# Reshaping a nanobody interface with isochorismatase

The target was an isochorismatase, possibly a single domain of the enzyme, and the binder was a nanobody (VHH).

Target sequence: MSQGKLIYDIADFYAEIAAILRITTEELAEFESPQEAGVDSVRLLTLSEKWRKRGIDVSFMELAERPGFTAWWELLSARMPVTECEHP

Starting nanobody: QVQLQESGGGLVQPGGSLRLSCAASGSTDNIESMGWYRQVPGKERELVATINTAGETRFADSARGRFTISRGNAKNTVYLQMNNLKPEDTAVYYCWSLEIGYYWTFTWGQGTQVTVSS

Modelled complex:
């Protein structure tokens, strides 16, 4: 199991964004959108690469086209890897 | 409004180099970053590189190590230096700019063709 957590949830999503911005999740919650919080093109690419390494296949362009945390979470949720069952 | 003018595309042999340029004009005060993407016909758009106002850069995996991105003296011009070009780099290269305000606003250039062929 990778580092004790197998499921990427919405708390992990906000924590990862806050970490890239070097703020707390409480501070991040003060903003209505990623762009208001200071996410720029460098952070967008960094986030897209981190999410892809987790198997969540989202791109820089797809994130850039979506103006909000909710839209980002919906995109990530739709792209999360299908959990491998113990059945074939 | 922001307008983008690309230049520098063309035909080059494998192993060659090209330097693309993109100049932004108009209402440029809120540009946070500029960059490049490319489109191979029949394939999805691919980000190539980005640079922000602080000079930080990032590259897609396909471009890392062979391409560099830089800002011009006017700061509203960006350059993409492409070295060791390969046939798979053949695409239309588009400049883009990102403005940050209440919304992200992308502006896209008209594109410049890069063809890598012997």
């Amino acid at each position: 199991m990778s580092q004790g957590k197998l499921i990427y949830d919405i708390a992990d999503f906000y924590a990862e964004i806050a970490a890239i911005l070097r703020i707390t999740t409480e501070e991040l919650a003060e903003f209505e959108s990623p762009q208001e919080a200071g996410v720029d093109s460098v952070r967008l690419l960094t986030l897209s690469e981190k999410w892809r390494k987790r198997g969540i296949d989202v791109s820089f362009m797809e994130l850039a086209e979506r103006p909000g945390f909710t839209a980002w979470w919906e995109l990530l949720s739709a792209r999360m890897p299908v959990t491998e069952c113990e059945h074939p | 409004q922001v307008q983008l003018q690309e230049s520098g595309g063309g035909l080059v042999q494998p192993g060659g180099s090209l330097r693309l340029s993109c100049a932004a004009s108009g209402s440029t005060d809120n540009i946070e970053s500029m960059g490049w993407y490319r489109q191979v016909p029949g394939k999805e758009r691919e980000l190539v590189a980005t640079i922000n106002t602080a000079g930080e850069t990032r590259f897609a995996d396909s471009a890392r190590g062979r391409f560099t991105i830089s800002r011009g003296n006017a700061k509203n011009t960006v350059y993409l230096q492409m070295n060791n070009l390969k046939p798979e780099d053949t695409a239309v290269y588009y400049c883009w700019s990102l403005e940050i305000g209440y919304y992200w606003t992308f502006t896209w250039g008209q594109g410049t063709q890069v063809t890598v062929s012997s």

The site on the target was largely helical. A loop carrying Val39 and Asp40 led into a helix bearing Ser41, Val42, Leu44, Leu45 and Glu49. Another helical stretch presented Phe60, Met61, Ala64 and Glu65, with Gln35 and Trp72 nearby. Numbering runs sequentially along each chain and follows no antibody scheme.

Nothing here was measured: all structures and binding effects are computational predictions. Each variant was built from the incumbent, the best design up to that point, and compared with it.

## Aromatic residues of CDR3 and CDR2

W104F, in the nanobody's CDR3, was predicted to be neutral, and the starting design remained the incumbent. Trp104 had rested against the target's Pro34, Gln35, Val39, Leu44, Ala64 and Trp72. The smaller phenylalanine kept only Gln35, Leu44 and Ala64, but the binder's Leu98, Ile100 and Tyr103 picked up contacts with the target's Ser41, Asp40 and Pro67, respectively. These may have offset the loss.

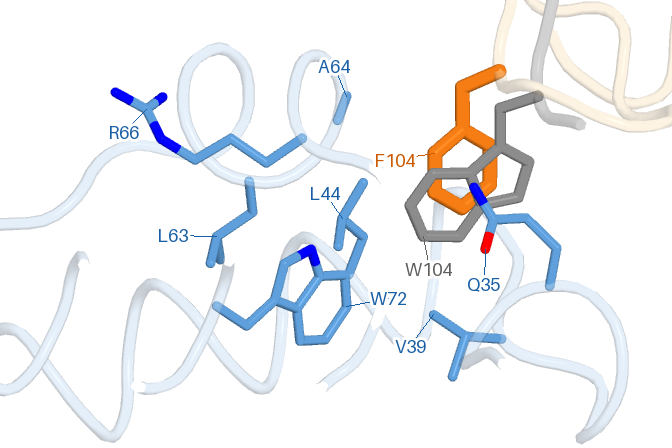
W104F near Gln35, Leu44, Ala64 and Trp72, with the old side chain in gray, the new one in orange and target residues in blue. Each close-up shows one of several predicted models, with close polar atoms joined by dashes; the description keeps to bonds found in a majority of the models.

W96N, also in CDR3, was predicted to be harmful and was discarded. Trp96 had lain against the target's Phe60, a pairing of aromatic surfaces that small, polar asparagine cannot reproduce. The variant could not be placed reliably on the target, so its contacts were unknown.

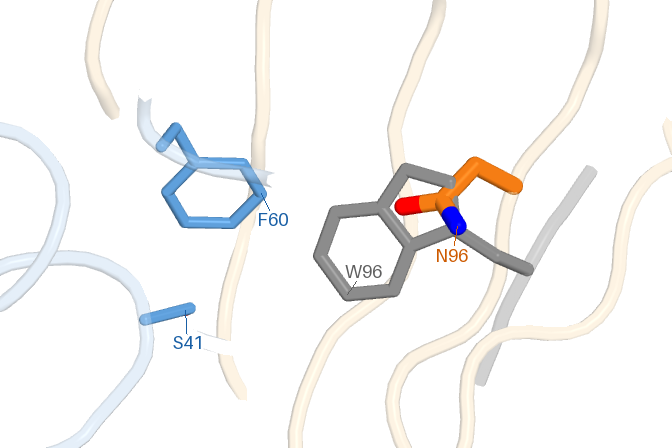
W96N with the target's Ser41 and Phe60.

In CDR2, F59Y was predicted to be harmless but brought no gain, so Phe59 stayed. Either ring only grazed the target's Leu45 and Glu49, and the added hydroxyl found no hydrogen-bond partner on the target.

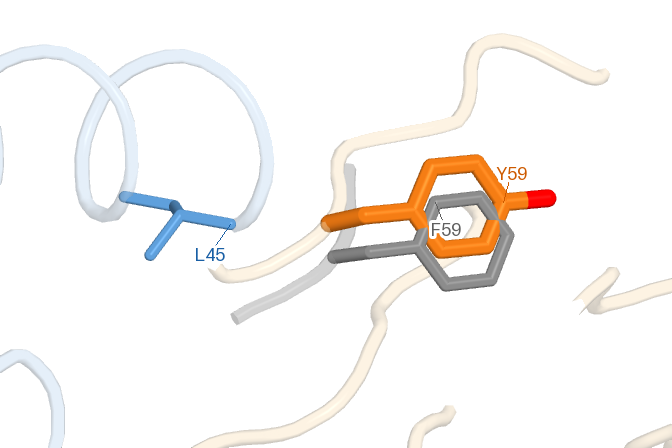
F59Y beside the target's Leu45.

## CDR3 between Gln35 and Met61

The paired CDR3 substitutions Y102P and F106V were predicted to be beneficial, and this variant became the incumbent. Tyr102 had skimmed the target's Gln35, and proline stayed similarly peripheral, near Ser33 and Gln35. Phe106 had contacted the target's Phe60 and Ala64, whereas valine sat against Met61, Ala64 and Glu65.

Elsewhere, the binder's Tyr37 gained a hydrogen bond to the Met61 backbone and Trp96 gained contact with Met61, while Thr50 lost its hydrogen bond to the target's Ser41. A compact valine may have let the nanobody settle around Met61, and proline may have stiffened the loop. Because the substitutions arrived together, neither could be credited alone.

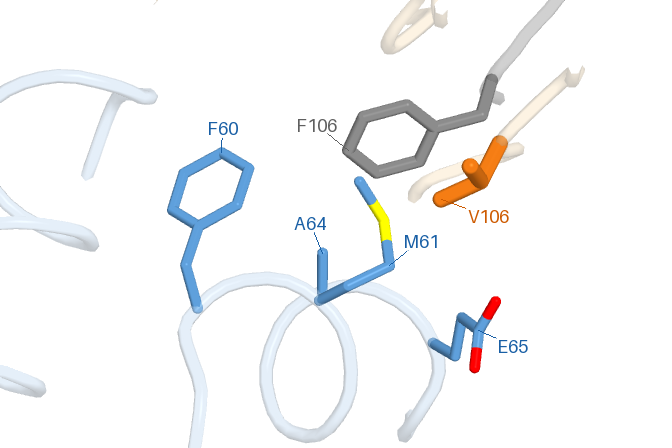
F106V among the target's Phe60, Met61, Ala64 and Glu65.

I100H was predicted to be neutral, leaving Ile100 in place. In this background, both isoleucine and histidine merely brushed the target's Gln35, so the more polar ring had little to gain or disturb.

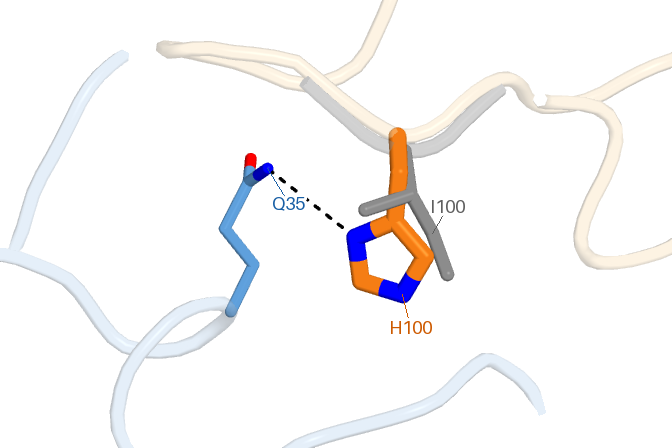
I100H next to the target's Gln35.

W104Y was predicted to be helpful and was carried forward. Tyrosine preserved tryptophan's contacts with the target's Gln35, Leu44, Ala64 and Trp72. It gave up a hydrogen bond from its own backbone to Gln35, and in place of side-chain packing against Val39 it formed a hydrogen bond to that residue's backbone.

The binder's Leu98 and Ile100 also came to rest on the target's Ser41 and Asp40, but those contacts had appeared in the neutral W104F variant too. The likelier advantage was therefore the hydroxyl, which let a largely hydrophobic ring satisfy a polar backbone group.

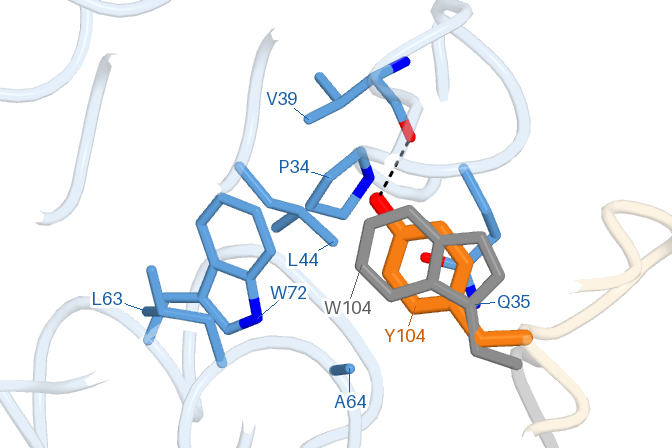
W104Y surrounded by the target's Gln35, Val39, Leu44, Ala64 and Trp72.

At the neighboring position, Y103L was predicted to be harmless, with no benefit to justify keeping it. Tyr103 had only glancing contact with the target's Gln35, and leucine was just as loosely engaged with Gln35 and Pro67. The binder's Tyr104 lost contact with Trp72 at no apparent cost.

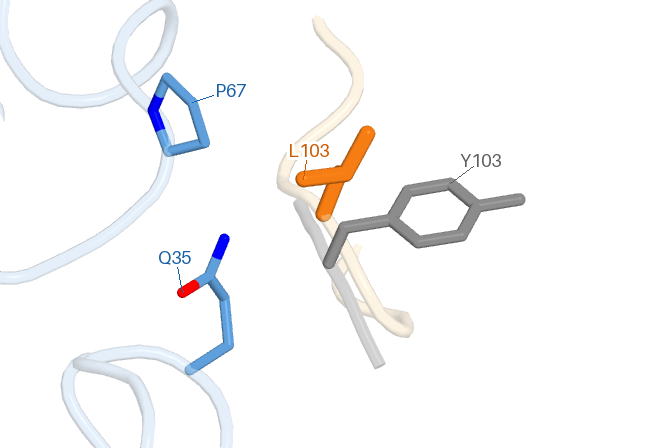
Y103L near the target's Gln35 and Pro67.

## Around Asp40 and Ser41

I100P was predicted to be deleterious, so the incumbent stood. Ile100 now lay against the target's Gln35 and Asp40, whereas proline made no consistent contact. The binder's Tyr103 reached Pro67, and Tyr104 parted from Trp72. Proline restricts the backbone and removes its amide hydrogen, so it may have distorted CDR3 as well as shortening the side chain's reach.

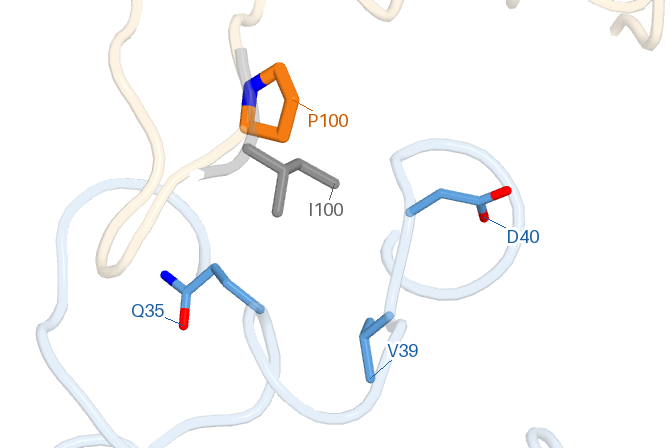
I100P with the target's Gln35, Val39 and Asp40.

The CDR2 substitution N52T was predicted to be beneficial and gave a new incumbent. Asn52 had by then only slight contact with the target's Asp40 and Val42, and threonine sat just as lightly by Ser41 and Val42. These direct contacts did not explain the gain.

One possible cause was that the binder's Glu56 no longer lay close to the target's Asp40, easing repulsion between negative charges. Tyr104 again lost Trp72, a change that had now accompanied neutral, harmful and helpful variants and so seemed to matter little.

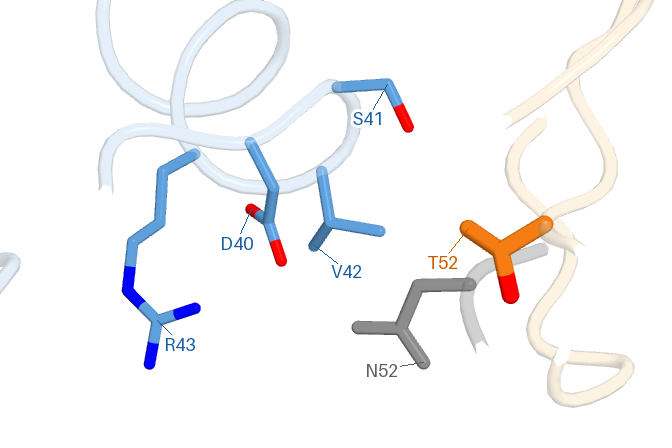
N52T beside the target's Asp40, Ser41, Val42 and Arg43.

## The CDR3 rim near Gln35

P102L was predicted to be neutral, and proline was retained. Both residues hydrogen-bonded to the target's Gln35 through their own backbone, an interaction that needs no particular side chain. Proline's rigidity thus appeared dispensable here.

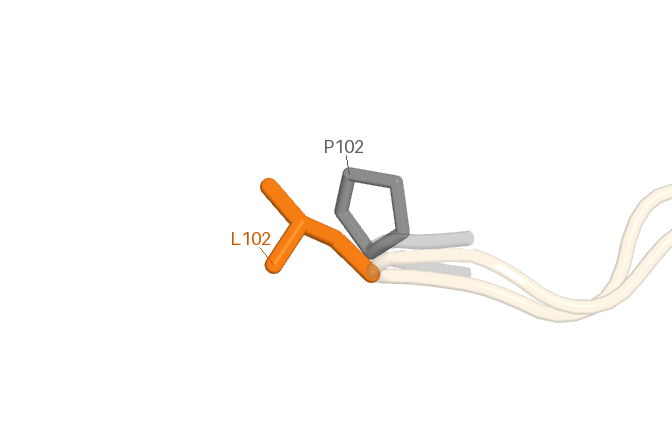
P102L, with no target residue near enough to be drawn.

Y103E was likewise predicted to be harmless and was not adopted. Glutamate, like tyrosine, only skirted the target's Gln35. Tolerance of aromatic, aliphatic and acidic side chains suggested that position 103 faced mostly solvent.

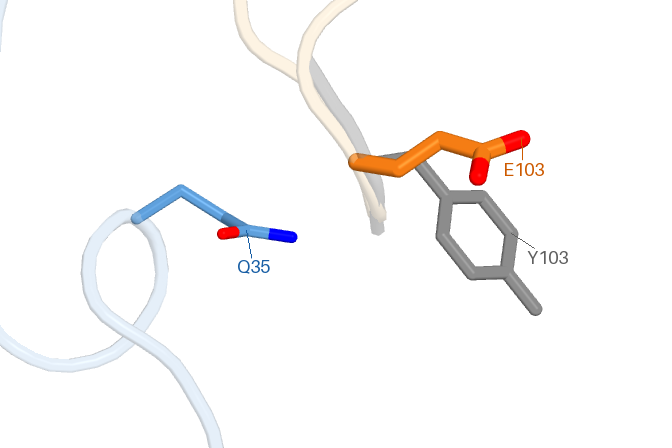
Y103E near the target's Gln35.

## From Ser41 to Ala64

In CDR1, E32T was predicted to be strongly deleterious and was rejected. Glu32 had nestled against the target's Ser41, hydrogen-bonding to both its side chain and its backbone, despite lying near the like-charged Asp40. Threonine held no lasting contact with the target. The binder's Thr50 gained packing and a hydrogen bond with Ser41, and Thr52 met Val42, but Pro102 lost its bond to Gln35.

Ser41 sits at the start of a helix, where exposed backbone amides often welcome a carboxylate. That interaction probably outweighed the repulsion from Asp40, and threonine was too short to replace it.

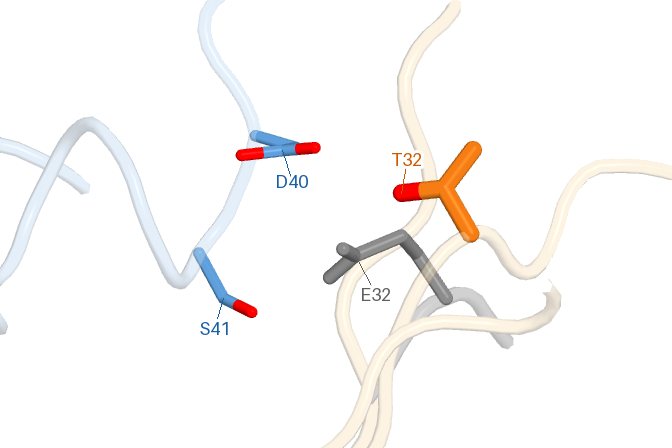
E32T facing the target's Asp40 and Ser41.

Y104H was predicted to be very harmful, and tyrosine stayed. Histidine kept the target's Gln35 and Ala64 but lost Pro34, Leu44 and the hydrogen bond to the Val39 backbone. Other contacts shifted too: the binder's Glu32 lost its packing and side-chain bond with Ser41 and moved against Asp40, Thr50 engaged Ser41, and Ile100 left Asp40.

Tryptophan, phenylalanine and tyrosine had all reached Leu44. The smaller, more polar imidazole seemed unable to fill this hydrophobic space.

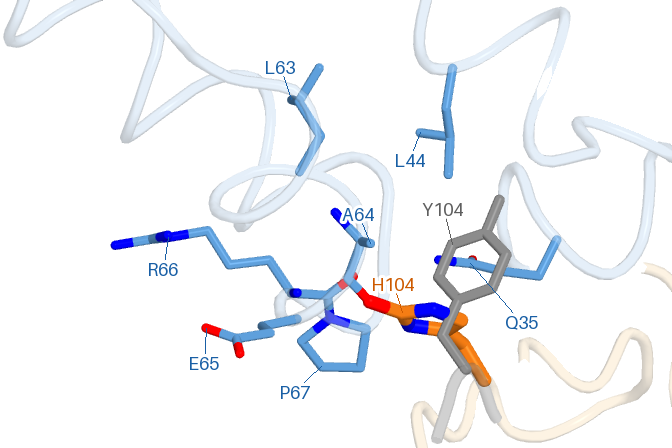
Y104H with the target's Gln35, Leu44, Leu63 and Ala64.

The CDR3 substitution L98S was also predicted to be severely deleterious and was dropped. Leu98 had rested on the target's Ser41, but the serine variant yielded no trustworthy arrangement of the complex. Leucine's nonpolar bulk may have filled space at the interface or supported the loop, though neither role could be confirmed.

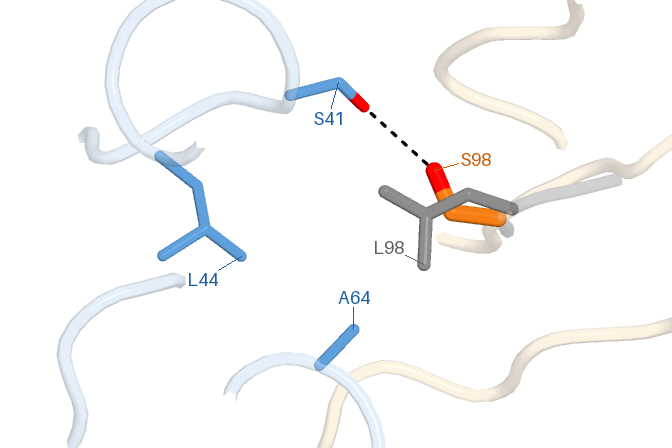
L98S near the target's Ser41, Leu44 and Ala64.

I100W was predicted to be harmful, so isoleucine remained. Tryptophan lay against the target's Asp40 just as isoleucine had, and the binder's Tyr103 gained contact with Pro67. The contacts did not account for the decline, although the large indole may have been awkward to accommodate.

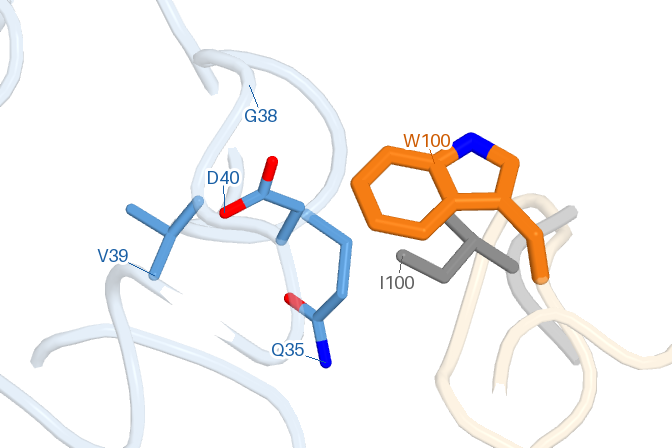
I100W beside the target's Gln35, Gly38, Val39 and Asp40.

## CDR2 against Leu45 and Glu49

R58H was predicted to be helpful, and the variant replaced the incumbent. Arg58 had leaned on the target's Leu45 and formed a salt bridge with Glu49. Histidine maintained the Leu45 contact and reached Glu49 through a hydrogen bond instead. Exposed salt bridges often contribute little, and a shorter, less flexible side chain may have served both partners while sacrificing less freedom of motion.

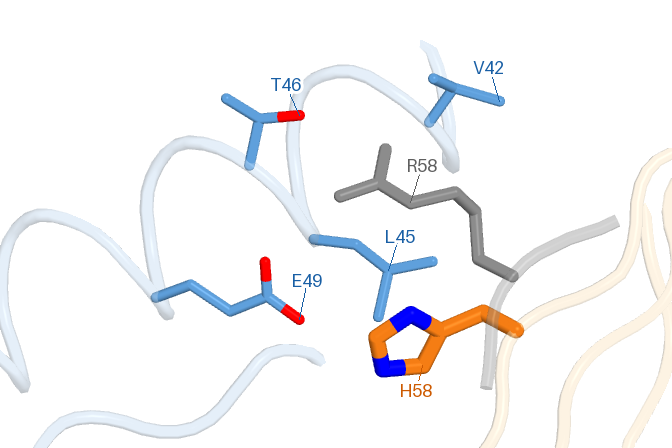
R58H along the target's Val42, Leu45, Thr46 and Glu49.

## What the target wants from a binder

The best design overall combined N52T, R58H, Y102P, W104Y and F106V. It was predicted to be a large improvement on the starting nanobody, and its interface was modelled with confidence.

Final nanobody: QVQLQESGGGLVQPGGSLRLSCAASGSTDNIESMGWYRQVPGKERELVATITTAGETHFADSARGRFTISRGNAKNTVYLQMNNLKPEDTAVYYCWSLEIGPYYTVTWGQGTQVTVSS

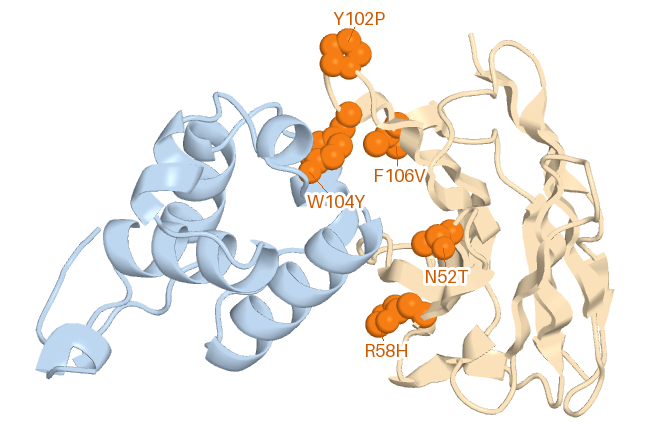
The whole final complex, with the target in pale blue, the nanobody in pale orange and side chains that differ from the start as orange spheres.

The predictions favored a binder anchored around the target's Ser41 and the adjoining hydrophobic surface. At Ser41, they favored the long hydrogen-bond acceptor Glu32 and the nonpolar Leu98. Binder position 104 needed a sizeable aromatic ring against Leu44 and Ala64, preferably tyrosine, which also bonded to the Val39 backbone. Trp96 covered the target's Phe60 and Met61, with the framework residues Tyr37 and Trp108 also gathered around Met61. Val106 fitted there too, although it was never tested alone.

In CDR2, the models preferred threonine at 52 and histidine at 58, the latter spanning the target's Leu45 and Glu49. Binder positions 59, 102 and 103 tolerated the single substitutions tried without gaining from them. The predictions argued against small polar residues at 32, 96 and 98, histidine at 104, and proline or tryptophan at 100. They also cautioned against removing an acidic residue merely because it lies near Asp40, without first checking which hydrogen bonds it makes.